The target is the small ribosomal subunit protein bS6 from a Clostridiaceae bacterium.

Its sequence: MVMNKYETMYIISPTVDDEQGKALVEKFNNLISEHGELEKVEEWGRKKLAYEVQDQKEGYYVLLYFSANPEFPAELERNFKINENILKYLILNKED

The starting nanobody, numbered sequentially along the chain: DVQLVESGGGLVQPGGSLRLSCAASGRTSSIYVTGWFRQAPGKEREFVVAIYRGGNTWDAVSLEGRFTISRDNAKNTVYLQINSLRPEDTAVYYCASAGESLLALIDEEDGFDYWGQGTLVTVSS

The predicted pose of the binder on its target:
């Protein structure tokens, strides 16, 4: 069984309230834990965006470190893409 | 260990385009991410865009797609294409590189290990 190390960062929309934001963080933590090993979660919280968008100056940054089989990152990406409350994400294979 | 040299800056008119280059030398195999920062007169240096070894890119949200980063691995060179230039794009543009992870994006300039000298872009008013 091949397990690769990954990092992912995603930004939750500034229009999402605290309850919805907490639910999103839990959703992705659980998704990763179900398909691999979630090694570390760093919630960097509300941070100013590099540039302002529509008077919104913040996003909620979450950084995750995990191990999973090589097929899982495609599933994680699909879950990010379909969620309207995820502004941006990046998944990196540390084995690259 | 890694040396970065920017080029391509100059004076341009509003609406124009410019391509900046960042040539890397030395231990280039250690580079995991290359990014562009800029510093306008009287302002703090700010992140613009980055490209990772695997090809993924990450840009500042408010750039409206006017900035495109690309890479030529054969030349160890990263490019920044800037379109639809505006006077507020006037700045010294720096390239920077790191051998680390996504943490470089969170730490911004503190997360990058090697820096070029910068190239000046001036957009006339």
């Amino acid at each position: 069984m091949v397990m690769n190390k990954y990092e992912t960062m995603y930004i939750i929309s500034p229009t999402v309230d605290d309850e919805q934001g907490k639910a999103l963080v839990e959703k992705f933590n659980n998704l990763i834990s179900e398909h691999g090993e979630l090694e570390k979660v760093e919630e960097w919280g509300r941070k100013k965006l590099a540039y302002e968008v529509q008077d919104q100056k913040e996003g909620y940054y979450v950084l995750l470190y995990f191990s999973a089989n090589p097929e899982f990152p495609a599933e994680l990406e699909r879950n990010f893409k379909i969620n309207e409350n995820i502004l941006k994400y990046l998944i990196l294979n540390k084995e690259d | 260990d890694v040396q970065l040299v920017e080029s391509g800056g100059g004076l341009v008119q509003p609406g124009g385009s410019l391509r900046l280059s960042c040539a890397a030398s030395g231990r280039t195999s250690s580079i995991y991410v290359t990014g562009w920062f800029r510093q306008a007169p009287g302002k703090e240096r700010e992140f613009v865009v980055a490209i990772y070894r695997g090809g993924n890119t990450w840009d500042a949200v408010s750039l409206e797609g006017r900035f495109t980063i690309s890479r030529d691995n054969a030349k160890n060179t990263v490019y920044l294409q800037i379109n639809s230039l505006r006077p507020e794009d006037t700045a010294v543009y720096y390239c920077a590189s790191a051998g680390e992870s996504l943490l470089a994006l969170i730490d911004e300039e503190d997360g990058f290990d090697y820096w070029g000298q910068g190239t000046l872009v001036t957009v006339s008013s």

Every structure and effect described here comes from computation, and none has been measured in an experiment.

We begin with a candidate that makes two replacements in the binder, W58→Y and L102→Q. W58, in CDR2, lies across the target's M9, I11, K88, Y89 and L90. L102, in CDR3, sits among the target's E7, T8, M9, L63, L90 and L92, and its backbone hydrogen-bonds to E7. The pair ranks far lower than the starting design, which remains our baseline. No reliable bound structure emerges. Shrinking one ring and putting a polar amide on a largely hydrophobic surface could each be costly, but we cannot separate the two.

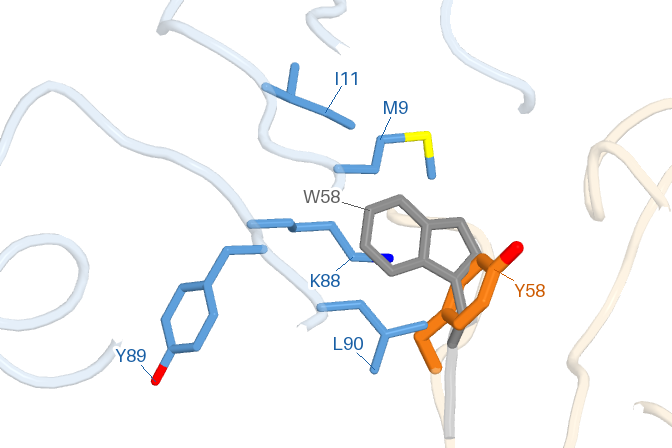
W58→Y laid onto the earlier pose by target M9, I11, K88, Y89 and L90, with the old side chain gray, the new one orange and target residues blue. Each close-up shows one of several predicted models, with close polar atoms joined by dashes; a bond that most other predictions lack is treated as absent in the text.

Now take D107→E in CDR3, where the aspartate just grazes the target's W44. This is predicted to strengthen binding, and it becomes the baseline. The glutamate keeps the charge and adds a methylene, yet it finds no lasting partner on the target, so the contacts do not explain the gain.

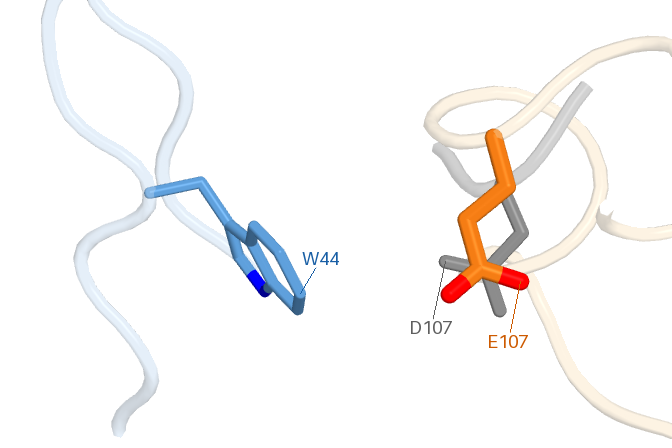
D107→E beside target W44.

The next candidate is L102→W, at the leucine lodged between the target's M9, L63, L90 and L92. Predicted affinity falls sharply. The complex can no longer be modelled with confidence. Tryptophan is hydrophobic too, so the likely trouble is shape: a broad, rigid indole may not fit where a leucine does.

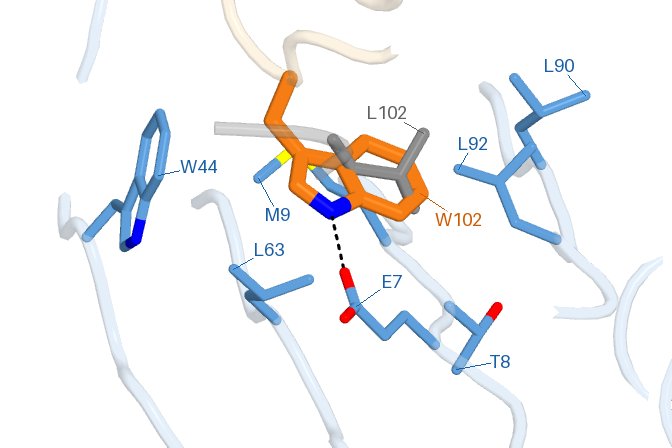
L102→W among target E7, T8, M9, W44, L63, L90 and L92.

With W58→G, we remove the side chain that spans the target's M9, I11 and K88 to L90. The result is a much poorer predicted binder, with no dependable placement on the target. Glycine leaves nothing to cover these strand residues, and it may loosen the binder's own backbone as well.

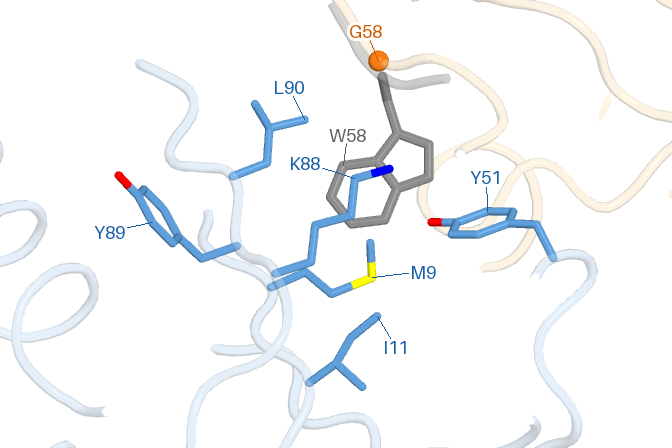
W58→G laid onto the earlier pose, with target M9, I11, Y51, K88, Y89 and L90.

Nearby in CDR2, N56 rests against the target's L90 and L92, and here the replacement is N56→M. The ranking is essentially unchanged, so we keep asparagine. Methionine meets the same leucines. Elsewhere, binder E100 reaches target K94 and binder L103 reaches target L63, while binder Y52 leaves target L90. A more hydrophobic side chain seems to bring no net advantage here.

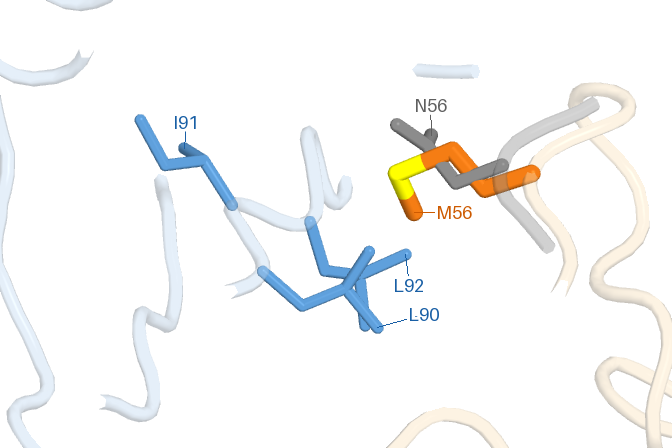
N56→M with target L90, I91 and L92.

Back in CDR3, L105→I changes a residue that touches the target's M9. Predicted affinity holds about level, and the baseline stands. Isoleucine still touches M9, although the backbone hydrogen bond from binder L102 to target E7 disappears. Either branching pattern apparently serves for this modest contact.

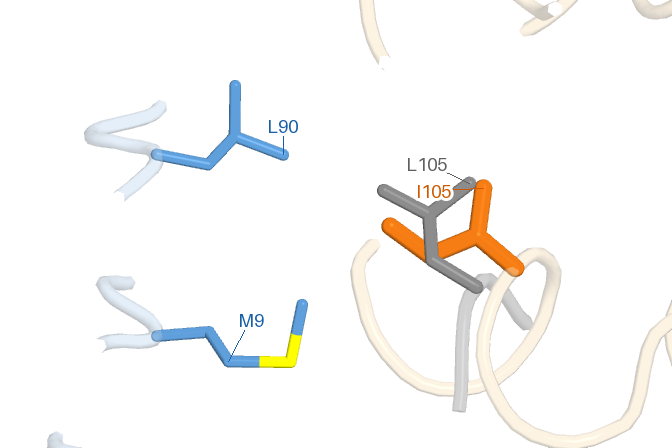
L105→I near target M9 and L90.

Consider Y52→N, in CDR2, where the tyrosine covers the target's L90 and L92. The modelled interaction gets much weaker, and the binder's position becomes uncertain. A short polar amide is probably a poor substitute for an aromatic ring over two leucines.

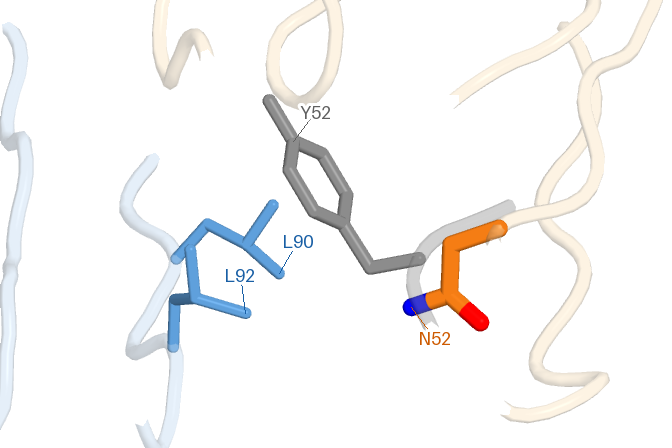
Y52→N with target L90 and L92.

W58→L puts an aliphatic side chain in place of the indole lying over the target's M9, I11, K88, Y89 and L90. This candidate ranks far below the baseline and yields no trustworthy complex. Together with the glycine result, it suggests that hydrophobicity alone is insufficient, and that the breadth of the ring system matters.

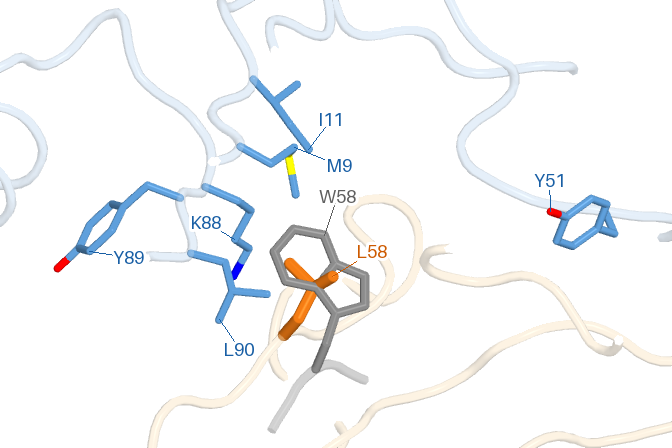
W58→L with target M9, I11, Y51, K88, Y89 and L90.

Next comes a pair, Y32→E and L102→S. Y32, in CDR1, only brushes the target's L92, N93, K94 and D96, whereas L102 is the leucine set among the target's E7, T8, M9, L63, L90 and L92. Predicted affinity rises, and both replacements enter the baseline.

The binder shifts on the target. E32 makes no persistent contact, and S102 only skims the target's E7 and K94. Binder L103 leaves target W44 and takes over the contact and backbone hydrogen bond with E7, while the backbone of binder S101 bonds to target K94. The binder's N56 loses target L92, and its L105 loses target M9. CDR3 appears to have slid along, letting the next leucine do the job of the old one. That may be why serine is accepted where tryptophan was not, though neither replacement can take the credit alone.

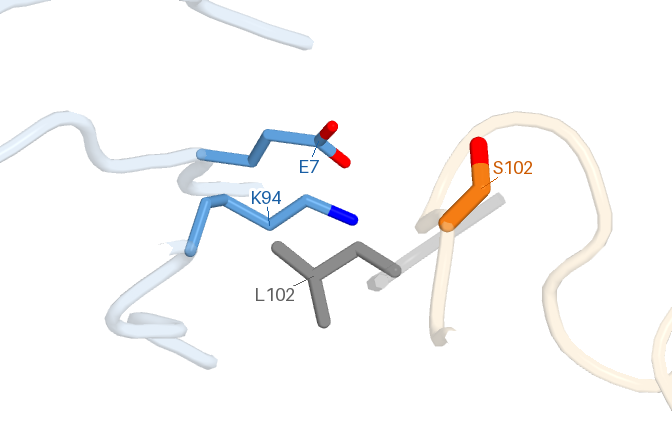
L102→S with target E7 and K94, the old binder laid onto the new pose.

In this arrangement we try S101→K, at the serine whose backbone bonds to the target's K94. Predicted binding is about the same, and serine stays. The lysine keeps that bond, lies along the target's L92 and K94, hydrogen-bonds to the backbones of N93 and D96, and forms a salt bridge with D96. Binder V61 gains target L49, while binder I106 loses target M9. Why no benefit from so many new contacts? Perhaps they barely repay the cost of ordering a flexible side chain and stripping away its water.

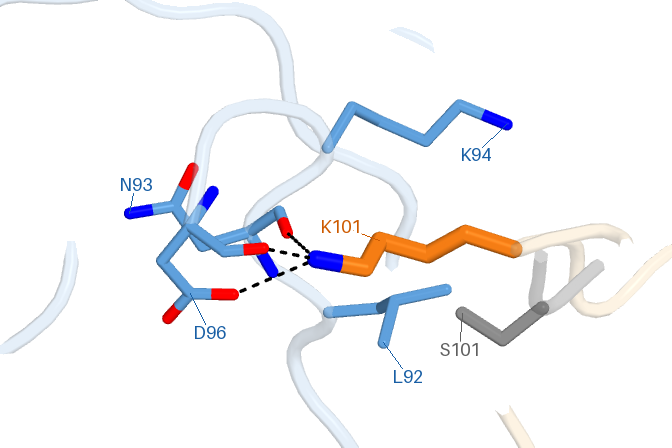
S101→K with target L92, N93, K94 and D96.

Y52→E places a charge where the tyrosine meets the target's L90 and L92. It is predicted to weaken binding, so we set it aside. Glutamate touches only L92, and binder N56 loses a hydrogen bond to the backbone of target I91. In CDR3, I106 comes away from the target's M9 and W44, as A104 moves onto W44. The ring may therefore help to seat both loops, besides covering the leucines.

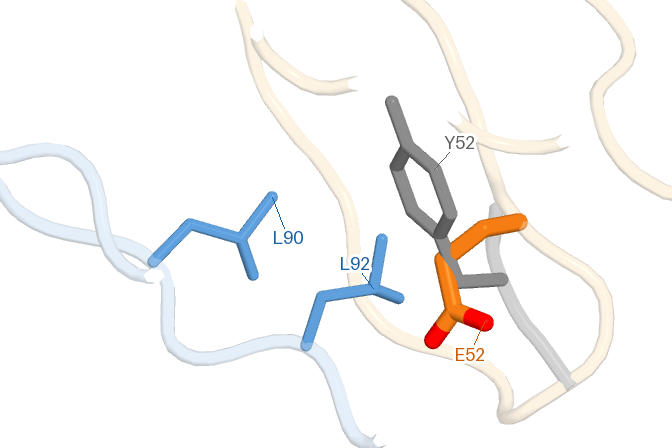
Y52→E with target L90 and L92.

Another candidate combines Y52→K, at the ring over the target's L90 and L92, with S101→L, at the backbone link to the target's K94. It ranks much lower. K52 retains only L92, while L101 keeps the K94 bond and also touches L92. The binder's N56, A104 and I106 change contacts just as they did with glutamate. That resemblance points toward the missing tyrosine, although the leucine's share is unknown.

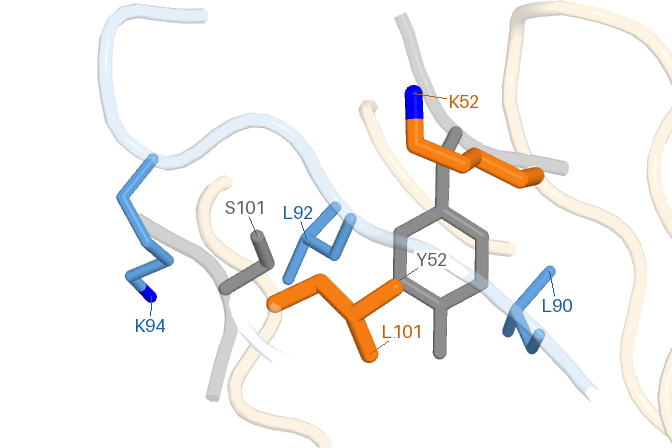
Y52→K and S101→L with target L90, L92 and K94.

What about Y52→S, which keeps a hydroxyl but removes the ring from the target's L90 and L92? Predicted affinity drops steeply. Serine scarcely reaches L92. Binder S101 now touches that leucine and binder A104 meets target W44, but binder I106 again loses the target's M9 and W44. Every polar or charged substitute at position 52 has ranked lower, consistent with a need for a large nonpolar face.

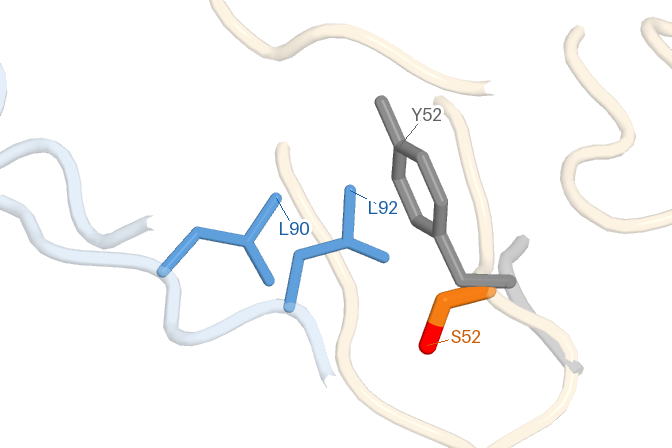
Y52→S with target L90 and L92.

We turn to W58→K, where the tryptophan now contacts the target's I11, K88, Y89 and L90. This is a far poorer predicted binder, and no convincing bound arrangement is found. Lysine has length but lacks the flat surface of an indole, and its charge may also be unwelcome beside the target's K88.

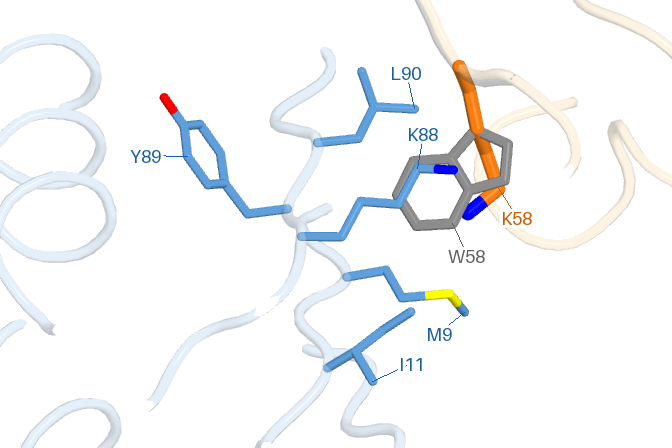
W58→K laid onto the earlier pose, with target M9, I11, K88, Y89 and L90.

E108→I changes a CDR3 glutamate that has no regular contact with the target. The modelled interaction gets stronger, and this becomes the baseline. Isoleucine settles against the target's W44. Binder S102 now hydrogen-bonds to target E7, and binder E107 both rests against and hydrogen-bonds to target Y61. Meanwhile, binder Y52 gives up target L90 and binder I106 gives up target W44. The likely explanation is that a hydrophobic side chain suits the indole and holds the loop where its polar neighbors can find partners.

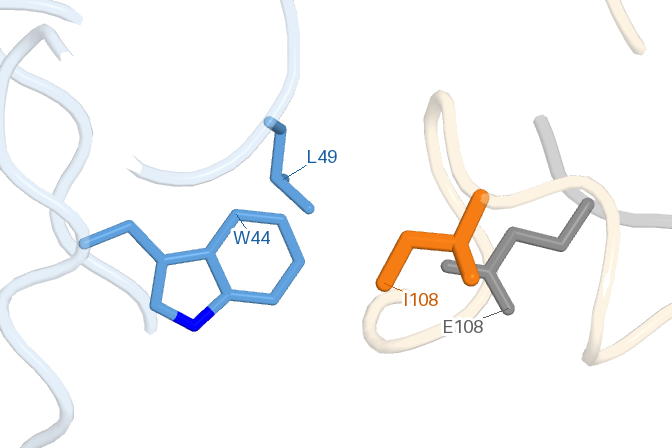
E108→I with target W44 and L49.

Further along CDR3, F112→Y adds a hydroxyl to a residue that makes no consistent contact with the target. The candidate ranks far lower. The tyrosine also stays clear of the target, yet the binder loses its hydrogen bonds from S102 to E7 and from E107 to Y61, along with the contact from I106 to M9. Binder Y52 regains target L90, and binder A104 meets target W44. The effect seems indirect: phenylalanine may support the shape of CDR3 in a way that the hydroxyl disturbs.

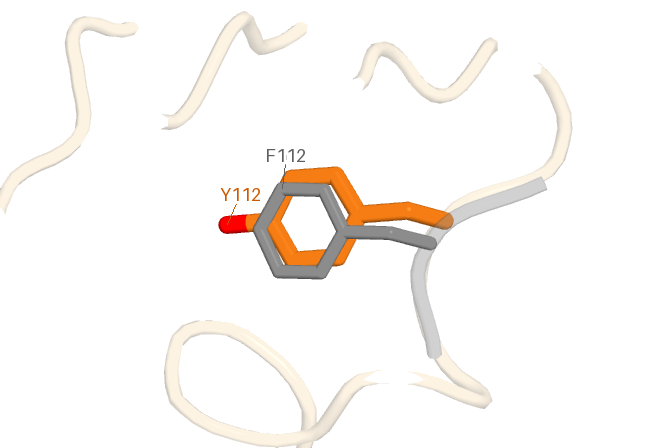
F112→Y, with no target residue close enough to be drawn.

We revisit S101→K, now with I108 in the binder and the serine's backbone still bonded to the target's K94. This time predicted affinity falls, and the baseline is retained. Lysine again keeps the K94 bond, touches the target's L92, bonds to the backbones of N93 and D96, and pairs with the charge of D96. Binder V61 gains target K88, and the backbone of binder S62 bonds to target Y51. However, binder S102 loses its bond to target E7, and binder E107 leaves target Y61 altogether. Those interactions arrived with I108, which may explain why a once neutral replacement now carries a cost.

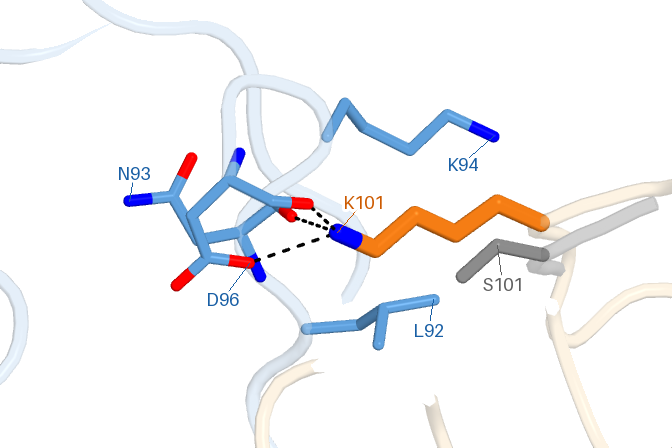
S101→K with target L92, N93, K94 and D96.

The best design overall therefore carries Y32→E, L102→S, D107→E and E108→I. It ranks far higher than the starting nanobody, and its interface is predicted with confidence.

Its sequence: DVQLVESGGGLVQPGGSLRLSCAASGRTSSIEVTGWFRQAPGKEREFVVAIYRGGNTWDAVSLEGRFTISRDNAKNTVYLQINSLRPEDTAVYYCASAGESSLALIEIEDGFDYWGQGTLVTVSS

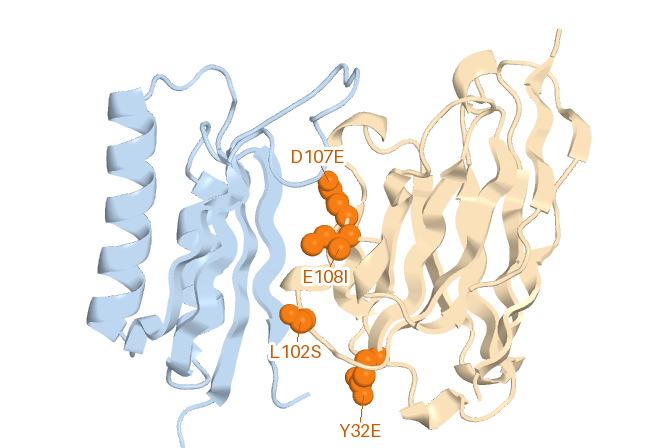
The whole final complex, with the target pale blue, the binder pale orange and the side chains that differ from the start as orange spheres.

So what does this target want? The predictions favor hydrophobic cover for its strands, supplied by CDR2 and CDR3. In CDR2, that means tryptophan at 58 over the target's M9, I11 and K88 to L90, and tyrosine at 52 against L92. Beside them, binder N56 bonds to the backbone of target I91, and binder D59 forms a salt bridge with target K88.

In CDR3, the predictions favor a leucine among the target's E7, T8, M9, L63, L90 and L92, with its backbone bonded to E7. Binder L103 fills that role in the final design. Isoleucines at 106 and 108 cover the target's M9 and W44. Polar links surround them: the backbone of a serine at 101 to target K94, a serine at 102 to target E7, and a glutamate at 107 to target Y61.

The predictions argue against smaller or charged residues at binder position 58, polar or charged ones at 52, tryptophan in place of the central leucine, and a hydroxyl on F112. They also discourage adding a salt bridge from position 101 when it comes at the expense of the contacts that the rest of CDR3 already makes.